The target is an Ig-like domain-containing protein from Nocardia, possibly a single domain of it. The site is a surface of strands and loops rich in aromatic and other nonpolar side chains, together with a stretch near the N-terminus.

Target sequence: MIARNTIQGFVVASSAAAAIIAAPGPASAAVTIPPSSATLQVAGSTVTATLTTISSDLPAAQVQCTLLIDGDPQQNELSDRAAAPANFTLSREVAAGDHLAVTYCADYEGDSQTPGTYPTLACAKVSVPAGTVESLPADRCFLPN

Starting minibinder, 84 residues: MKTETIEMEVKSPSDAFLLILARVQYAIKKFKEEIEKMGGEEAEKAEVKQIFRVTVKEKGKEREIVFTFYVTPDSLEVEIEEEN

Structure prediction before any mutation:
Amino acid sequence: MIARNTIQGFVVASSAAAAIIAAPGPASAAVTIPPSSATLQVAGSTVTATLTTISSDLPAAQVQCTLLIDGDPQQNELSDRAAAPANFTLSREVAAGDHLAVTYCADYEGDSQTPGTYPTLACAKVSVPAGTVESLPADRCFLPN
Amino acid sequence: MKTETIEMEVKSPSDAFLLILARVQYAIKKFKEEIEKMGGEEAEKAEVKQIFRVTVKEKGKEREIVFTFYVTPDSLEVEIEEEN
């Protein structure tokens, strides 16, 4: 017999744009982010996310961050979980051309495997080796194609 | 209903959840675009299903977890199942 754990989980009666429902509505984020806490840079063929002072209001909070390229789970750099507040530097080499780079973080209460919140911290269209970075609003962060 | 299955290898279920987030939010964006073309009551009942099969290698052990996301205009529900 397969052991099955069904989590009815995180359903919120709100706009579908709120998406993954470990957190309530748009104004409620446990991850506390200063405006300059996340930046995306390009050097050569390397895309780098620099995440500074990623913090959380959760008890015994831990945080974890990722750099994701082109919305592809196989093109990622995932940090280890660290006690909040924490800093991360995540880098990935990418093929020549245009890419979508996204970095986002999640917080966790203690050793929970279920995140509290997971806001997108920075999103940009990048070009390598040209080295251009064009910041995008959050609703442009996820690839349609 | 659209169903997509993606396979990945991670160290923990939280890693998988974090990595697939972009794909789910993309599905929501596409879903909103589709329902804006429908209109009426049919759009309010539309649903998208996304399936992620994840191999978790943790402390030298390997197991498979299936994440199923159900997306409607007003909600997101996740179901997590562990398989042998």

In the starting model, the binder's first helix lies across target Leu78, Tyr104, Tyr118 and Phe142. Its first strand meets target Pro73 and Gln74, and its fourth follows the target's N-terminal stretch. None of these binders was made or tested; structures and outcomes alike are predictions. Below, residues belong to the binder unless marked as the target's.

## Candidate 1

How does Ala27Tyr + Ile35Leu + Gly40Glu affect the bound state?

Result: It is predicted to be stabilised, and this becomes the best design so far. None of these helical positions holds a steady contact with the target before or after, so the contacts do not explain the gain.

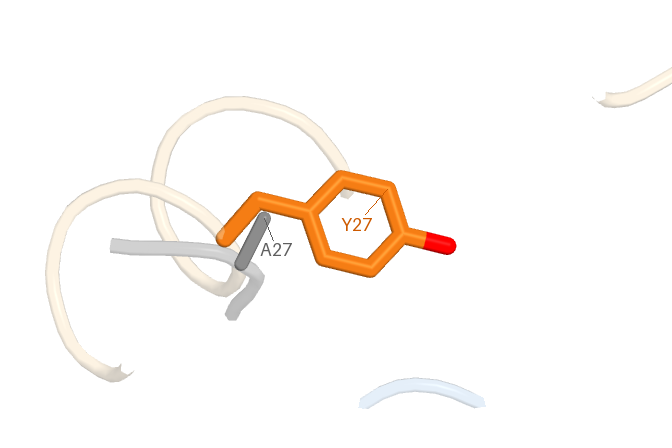
Ala27Tyr, with the old side chain gray and the new one orange; target residues, blue in close-ups, are too distant to appear here. In every panel, a dashed line is a polar contact in that particular model; the text counts only contacts that most of the models share.

## Candidate 2

Does Pro13Ser + Ser14Thr + Leu19Tyr + Glu82Asp strengthen, weaken or preserve binding?

Result: Weakens it greatly, by this prediction. Ser14 had hydrogen-bonded to target Gln113, and Leu19 had rested against target Asn76 and Leu78. Tyrosine may fit poorly in the leucine's place, but the variant cannot be positioned reliably enough to tell.

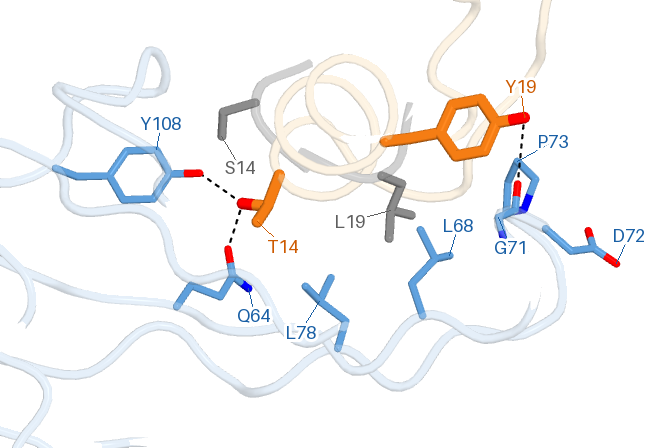
Leu19Tyr and Ser14Thr, with target Gln64, Pro73, Leu78 and Tyr108.

## Candidate 3

Is Ser14Trp + Leu19Gln + Leu76Met an upgrade over the best design so far?

Result: No, it's a large predicted downgrade, with no trustworthy bound arrangement. Tryptophan replaces the small serine beside target Gln113, while glutamine puts a polar amide where Leu19 met target Leu78. Either crowding or lost nonpolar contact could be responsible.

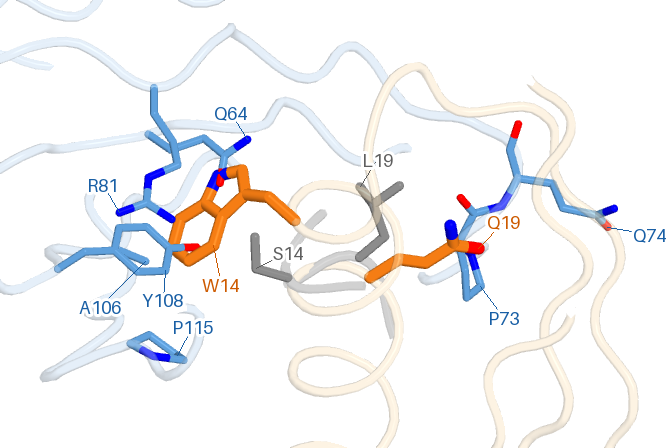
Ser14Trp and Leu19Gln laid onto the earlier design's pose, with target Gln64, Pro73, Tyr108 and Pro115.

## Candidate 4

What does Glu7Asp + Leu21His + Ala22Gly + Ile28Thr do to the bound state?

Result: It is strongly stabilised in the model, and all four swaps are carried forward. Leu21 lay against target Tyr118; His21 keeps that contact, adds target Tyr104 and hydrogen-bonds to the backbone of target Ile20. Ala22 touched target Phe142, whereas Gly22 makes a backbone hydrogen bond to target Tyr104. Removing the methyl group plausibly lets the helix settle closer, though no swap is tested alone.

Asp7 retains the backbone hydrogen bond to target Gln74, and Thr28 gives up a marginal contact. As the binder shifts, Phe17 gains target Ile20, Gln113 and Thr114, while Glu81 loses its salt bridge to target Arg4.

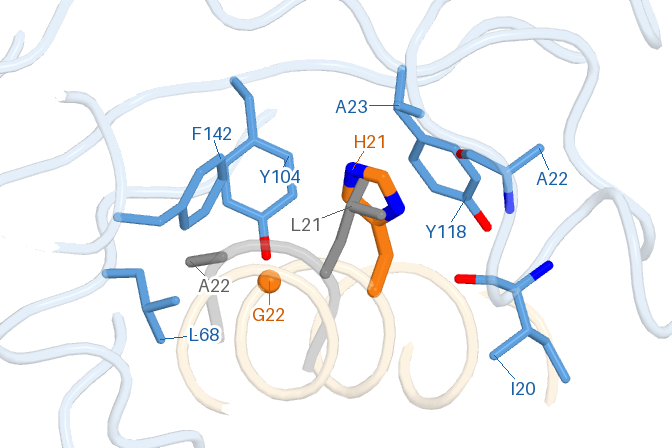
Leu21His and Ala22Gly, with target Ile20, Tyr104, Tyr118 and Phe142.

## Candidate 5

Would you expect Ile6Lys + Leu18Phe + Glu77Lys + Glu81Leu to strengthen, weaken or preserve binding?

Result: Weaken it sharply, according to the model. Lys6 trades contact with target Pro73 for a salt bridge to target Asp72, and the charge reversal at 77 removes one to target Arg4. Phe18 keeps the leucine's neighbours and adds target Cys65, but the binder moves and Phe17 leaves target Ile20. A larger side chain can touch more without improving the overall fit.

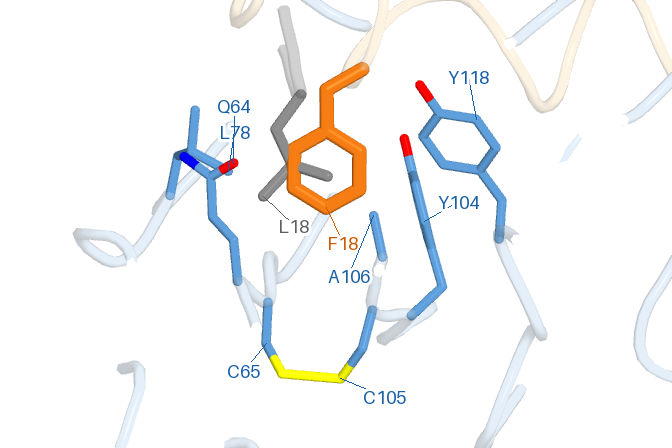
Leu18Phe, with target Cys65, Leu78, Tyr104 and Tyr118.

## Candidate 6

Does Leu18Phe + Leu19Gly + Asp74Leu improve on the best design so far?

Result: No, it's a steep predicted downgrade, and no dependable complex emerges. Both leucines had covered target Leu78, while Asp74 only grazed the target. Glycine removes a nonpolar side chain and may loosen the helix just where phenylalanine adds bulk.

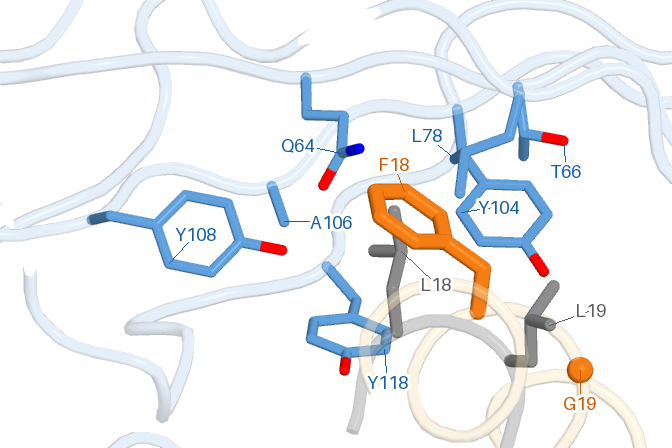
Leu18Phe and Leu19Gly, with target Thr66, Leu78 and Tyr104.

## Candidate 7

How would you characterise the impact of His21Pro + Gly22Ala + Val24Ile + Val78Gly on the bound state?

Result: It is predicted to be severely destabilised, leaving the binder's placement uncertain. Proline is the natural suspect: it disrupts helical hydrogen bonding and removes the histidine ring that met target Tyr104 and Tyr118. The restored methyl at 22 could also contribute.

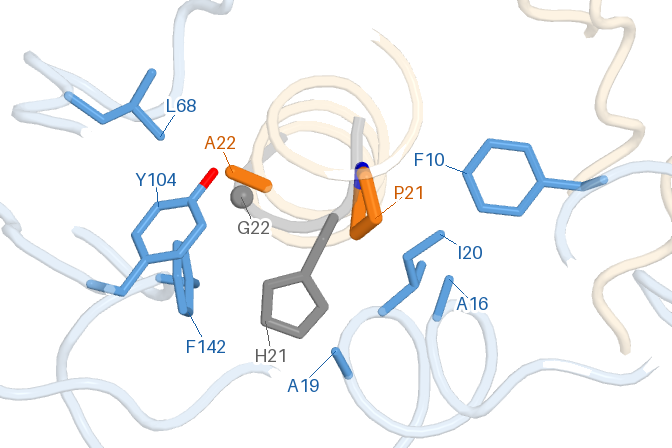
His21Pro and Gly22Ala, with target Ile20, Leu68, Tyr104 and Phe142.

## Candidate 8

Is binding strengthened, weakened or preserved by Met8Phe + Arg23Ser + Val78Gly?

Result: Strengthened, by this prediction, making this the best design so far. Phe8 meets target Pro73 as methionine did, and aromatic rings often sit well against proline. Ser23 preserves arginine's contact with that proline and its hydrogen bond to the backbone of target Gly71.

Gly78 loses valine's backbone pairing with target Asn5 and now only brushes target Ala17 and Ile21. Elsewhere, Leu19 gains target Thr66, Tyr26 gains target Leu100 and Phe52 gains target Pro73, which may outweigh that loss.

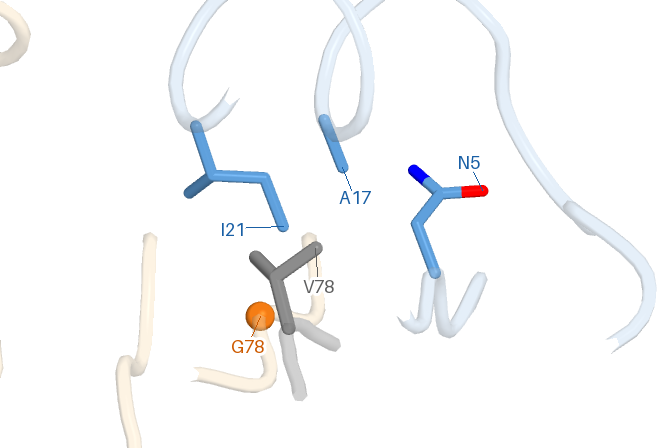
Val78Gly, with target Asn5, Ala17 and Ile21.

## Candidate 9

Is Lys29Asn + Asp74Glu an upgrade for binding?

Result: Yes, it's a predicted upgrade, and both swaps stay. Lys29 lay against target Phe142 and Leu143. Asn29 keeps the latter contact and hydrogen-bonds to the backbone of target Phe142, a job that suits a short amide. Position 74 has no lasting contact either way, so Asn29 seems the likelier contributor.

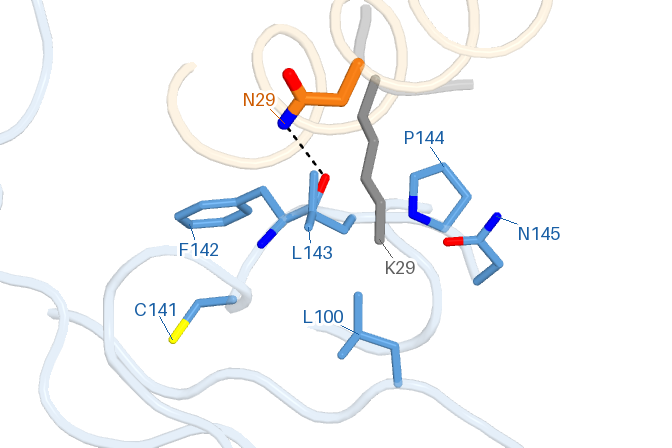
Lys29Asn, with target Phe142, Leu143 and Pro144.

## Candidate 10

How does the bound state respond to Asp15Phe + Gly22Met + Gly78Ile?

Result: It is heavily destabilised in the prediction, with no reliable placement. Phenylalanine cannot reproduce the side-chain hydrogen bond from Asp15 to target Gln64. Methionine also needs room where Gly22 approached target Tyr104, so both changes may disturb the helix's seating.

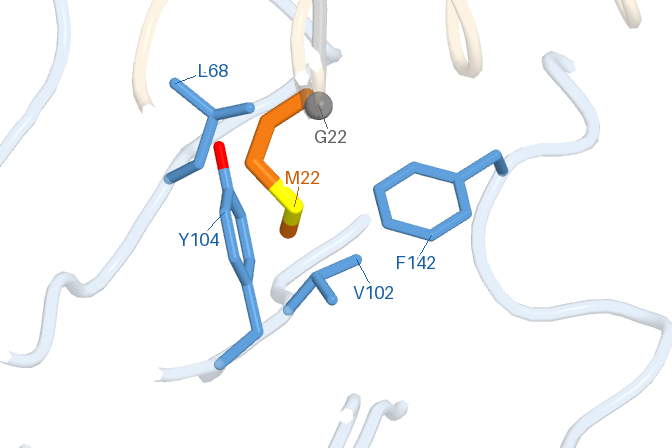
Gly22Met laid onto the earlier design's pose, with target Leu68, Val102, Tyr104 and Phe142.

## Candidate 11

Does Pro13His + His21Trp + Glu82Ala strengthen, weaken or preserve binding?

Result: Weakens it, by this computed estimate. Trp21 keeps target Tyr104 and Tyr118 and reaches target Phe142, while positions 13 and 82 remain peripheral. The binder shifts, perhaps to accommodate the larger ring. Lys11 gains a salt bridge to target Asp80, but Leu19 loses its backbone hydrogen bond to target Tyr104, Glu33 leaves target Pro144 and Phe67 leaves target Ile20.

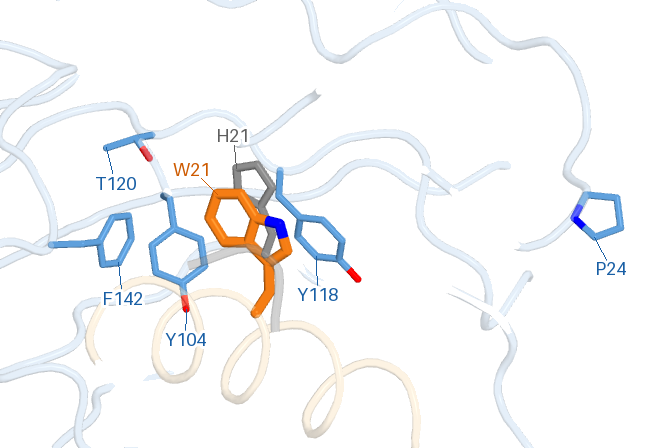
His21Trp, with target Tyr104, Tyr118 and Phe142.

## Candidate 12

Is Leu18Met + Leu19Val + His21Trp + Phe67Trp a step up from the best design so far?

Result: No, it's a major predicted downgrade. Met18 exchanges target Gln64 and Tyr118 for target Cys105 and Ala106, and the shorter Val19 exchanges target Thr66 and Leu78 for target Pro73. Trp21 again reaches target Phe142, but Trp67, Phe17 and Phe69 are all parted from target Ile20. Staying hydrophobic is apparently not enough when the shapes change.

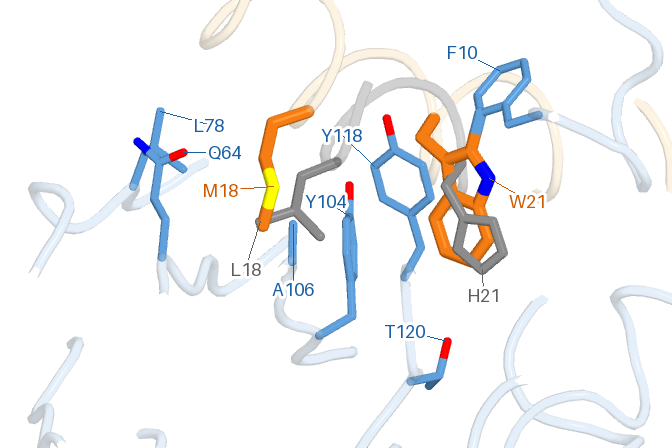
Leu18Met and His21Trp, with target Gln64, Leu78, Tyr104 and Tyr118.

## Candidate 13

What is the effect of Gly22Trp + Tyr27His + Phe67Trp + Asn84Thr on the bound state?

Result: The model has it greatly destabilised. Trp22 reaches a patch including target Leu68, Val102 and Phe142, but loses glycine's backbone hydrogen bond to target Tyr104. It may act as a wedge, since Leu18 comes away from target Cys65 and Thr66. Trp67 again misses target Ile20, while contacts at 27 and 84 are unchanged.

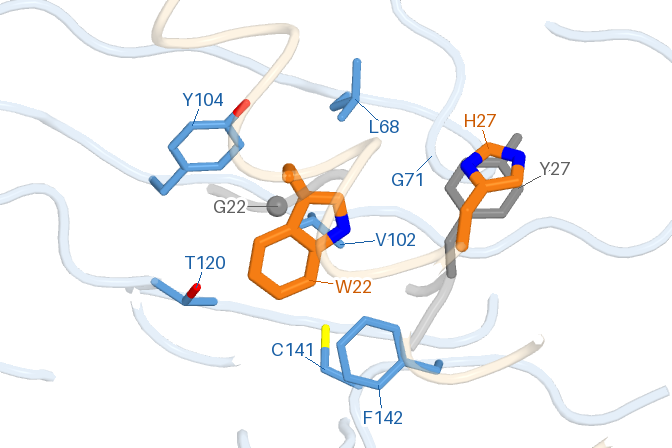
Gly22Trp and Tyr27His, with target Leu68, Gly71, Tyr104 and Phe142.

## Candidate 14

Would Tyr26Lys + Asn29Ile + Glu33Phe strengthen, weaken or preserve binding?

Result: Weaken it substantially, by this prediction. Tyr26 had spanned target Asp70, Gly71, Leu100 and Pro144. Lysine hydrogen-bonds to the backbone of target Asp70 but abandons the leucine and proline, and Ile29 cannot make asparagine's hydrogen bond. Phe33 adds target Leu143 and the fourth strand gains backbone pairing, apparently too little to compensate.

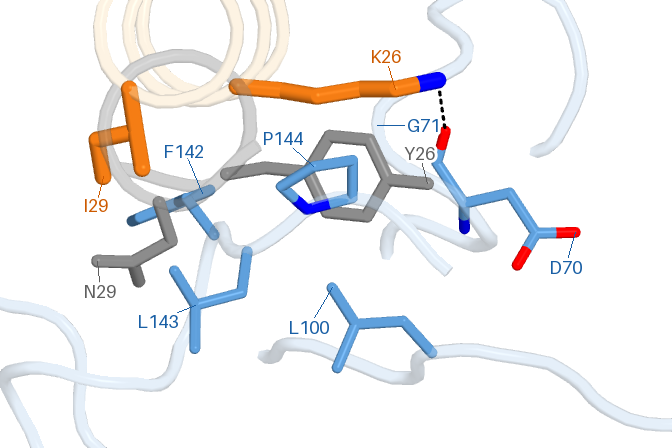
Tyr26Lys and Asn29Ile, with target Asp70, Leu100, Phe142 and Pro144.

## Candidate 15

Is Val66Ala + Phe67Met + Glu82Asp an upgrade over the best design so far?

Result: No, it's a predicted downgrade. Positions 66 and 82 make no steady contact in either design. Phe67 rested on target Ile20, whereas Met67 only skims target Phe10. Phe17 and Phe69 also lose target Ile20, suggesting that these aromatic rings work as a cluster.

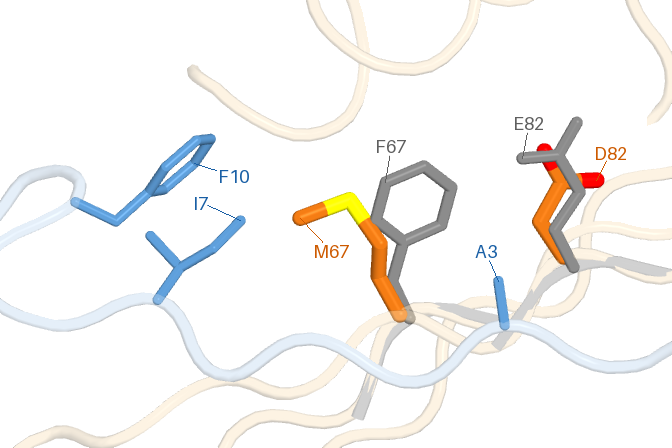
Glu82Asp and Phe67Met, with the old binder laid onto the new pose beside target Ala3, Ile7 and Phe10.

## Candidate 16

How does Leu18Gln + Tyr26Lys + Glu83Ser change the bound state?

Result: It is computed to be far less stable, and no convincing complex forms. Leu18 had nestled among target Thr66, Leu78, Tyr104 and Tyr118, where burying a polar amide is probably costly. Losing the Tyr26 ring may compound the damage.

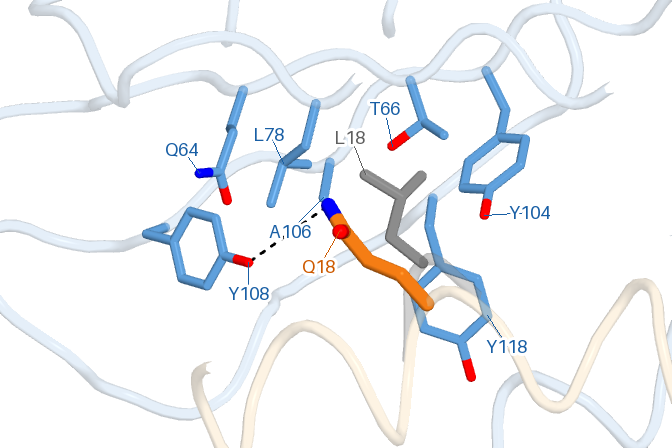
Leu18Gln, with target Thr66, Leu78, Tyr104 and Tyr118.

## Candidate 17

What is your best estimate for Phe8Asp + Glu83Asp: stronger, weaker or unchanged binding?

Result: Much weaker, by this prediction. Position 83 stays off the interface, which points to Asp8. That small, charged side chain loses phenylalanine's contact with target Pro73. The binder also shifts, separating Phe17 from target Ala16 and Ile20, and Leu19 from target Thr66.

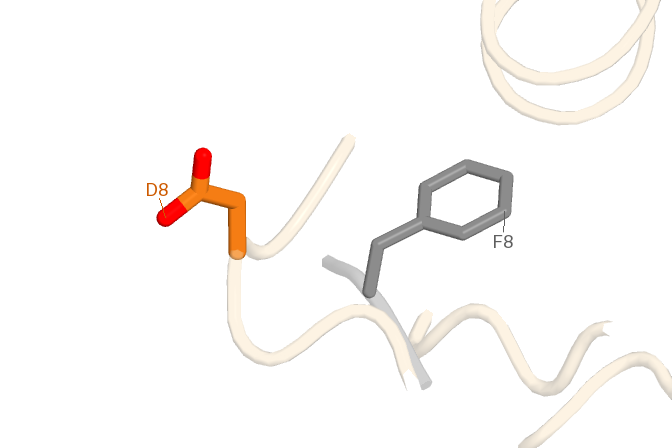
Phe8Asp, with the old binder laid onto the new pose and no target residue near enough to draw.

## Candidate 18

Does Asp7Thr + Leu19His + Glu33Ser + Glu82Tyr upgrade binding?

Result: No, it's a large predicted downgrade. Thr7 keeps the backbone hydrogen bond to target Gln74, and Tyr82 remains unengaged. His19 gains hydrogen bonds to target Asn76 and the backbone of target Pro73, but loses target Thr66 and the backbone bond to target Tyr104. Ser33 drops target Pro144. The new polar contacts seem a poor trade for the earlier fit.

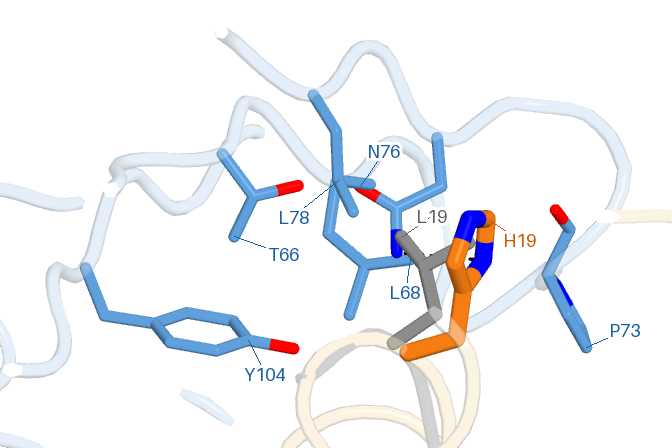
Leu19His, with target Thr66, Pro73, Asn76 and Tyr104.

## The overall best design

Candidate 9 comes out on top, with predicted binding far better than the start. It combines the swaps from candidates 1, 4, 8 and 9.

Final sequence: MKTETIDFEVKSPSDAFLLIHGSVQYYTNKFKEELEKMGEEEAEKAEVKQIFRVTVKEKGKEREIVFTFYVTPESLEGEIEEEN

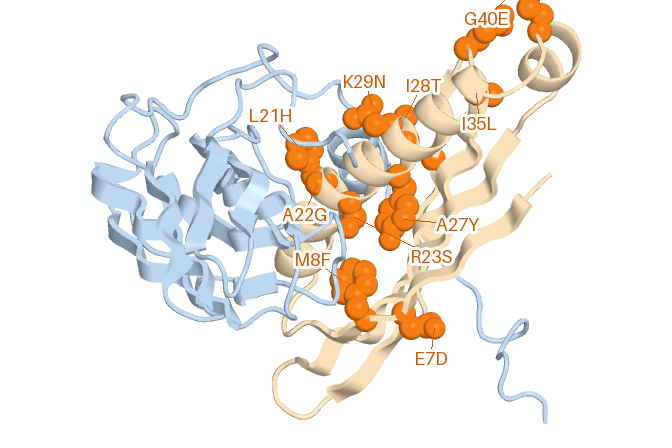
The whole final complex, with the target pale blue, the binder pale orange and side chains that differ from the start as orange spheres.

## What this target wants

The predictions favor a closely seated first helix, although preferences at single positions are inferred from grouped swaps. Leu18 and Leu19 form its centre against target Thr66, Leu78 and Tyr104; every candidate replacing either fares worse. His21 supplies a modest ring beside target Tyr104 and Tyr118, and Gly22 leaves room for a backbone hydrogen bond.

Around that centre, the models favor short polar side chains at 14, 15, 23 and 29, which meet target Gln113, Gln64, Gly71 and Phe142 respectively. Aromatic rings suit the flanks: Phe8 on target Pro73, Tyr26 across target Leu100 and Pro144, and Phe17, Phe67 and Phe69 around target Ile20.

The predictions argue against bulk at 22, proline or tryptophan at 21, charge at 8 or 26, and tryptophan or methionine at 67. Above all, they disfavor gaining a local contact at the price of unseating the helix or its aromatic flanks.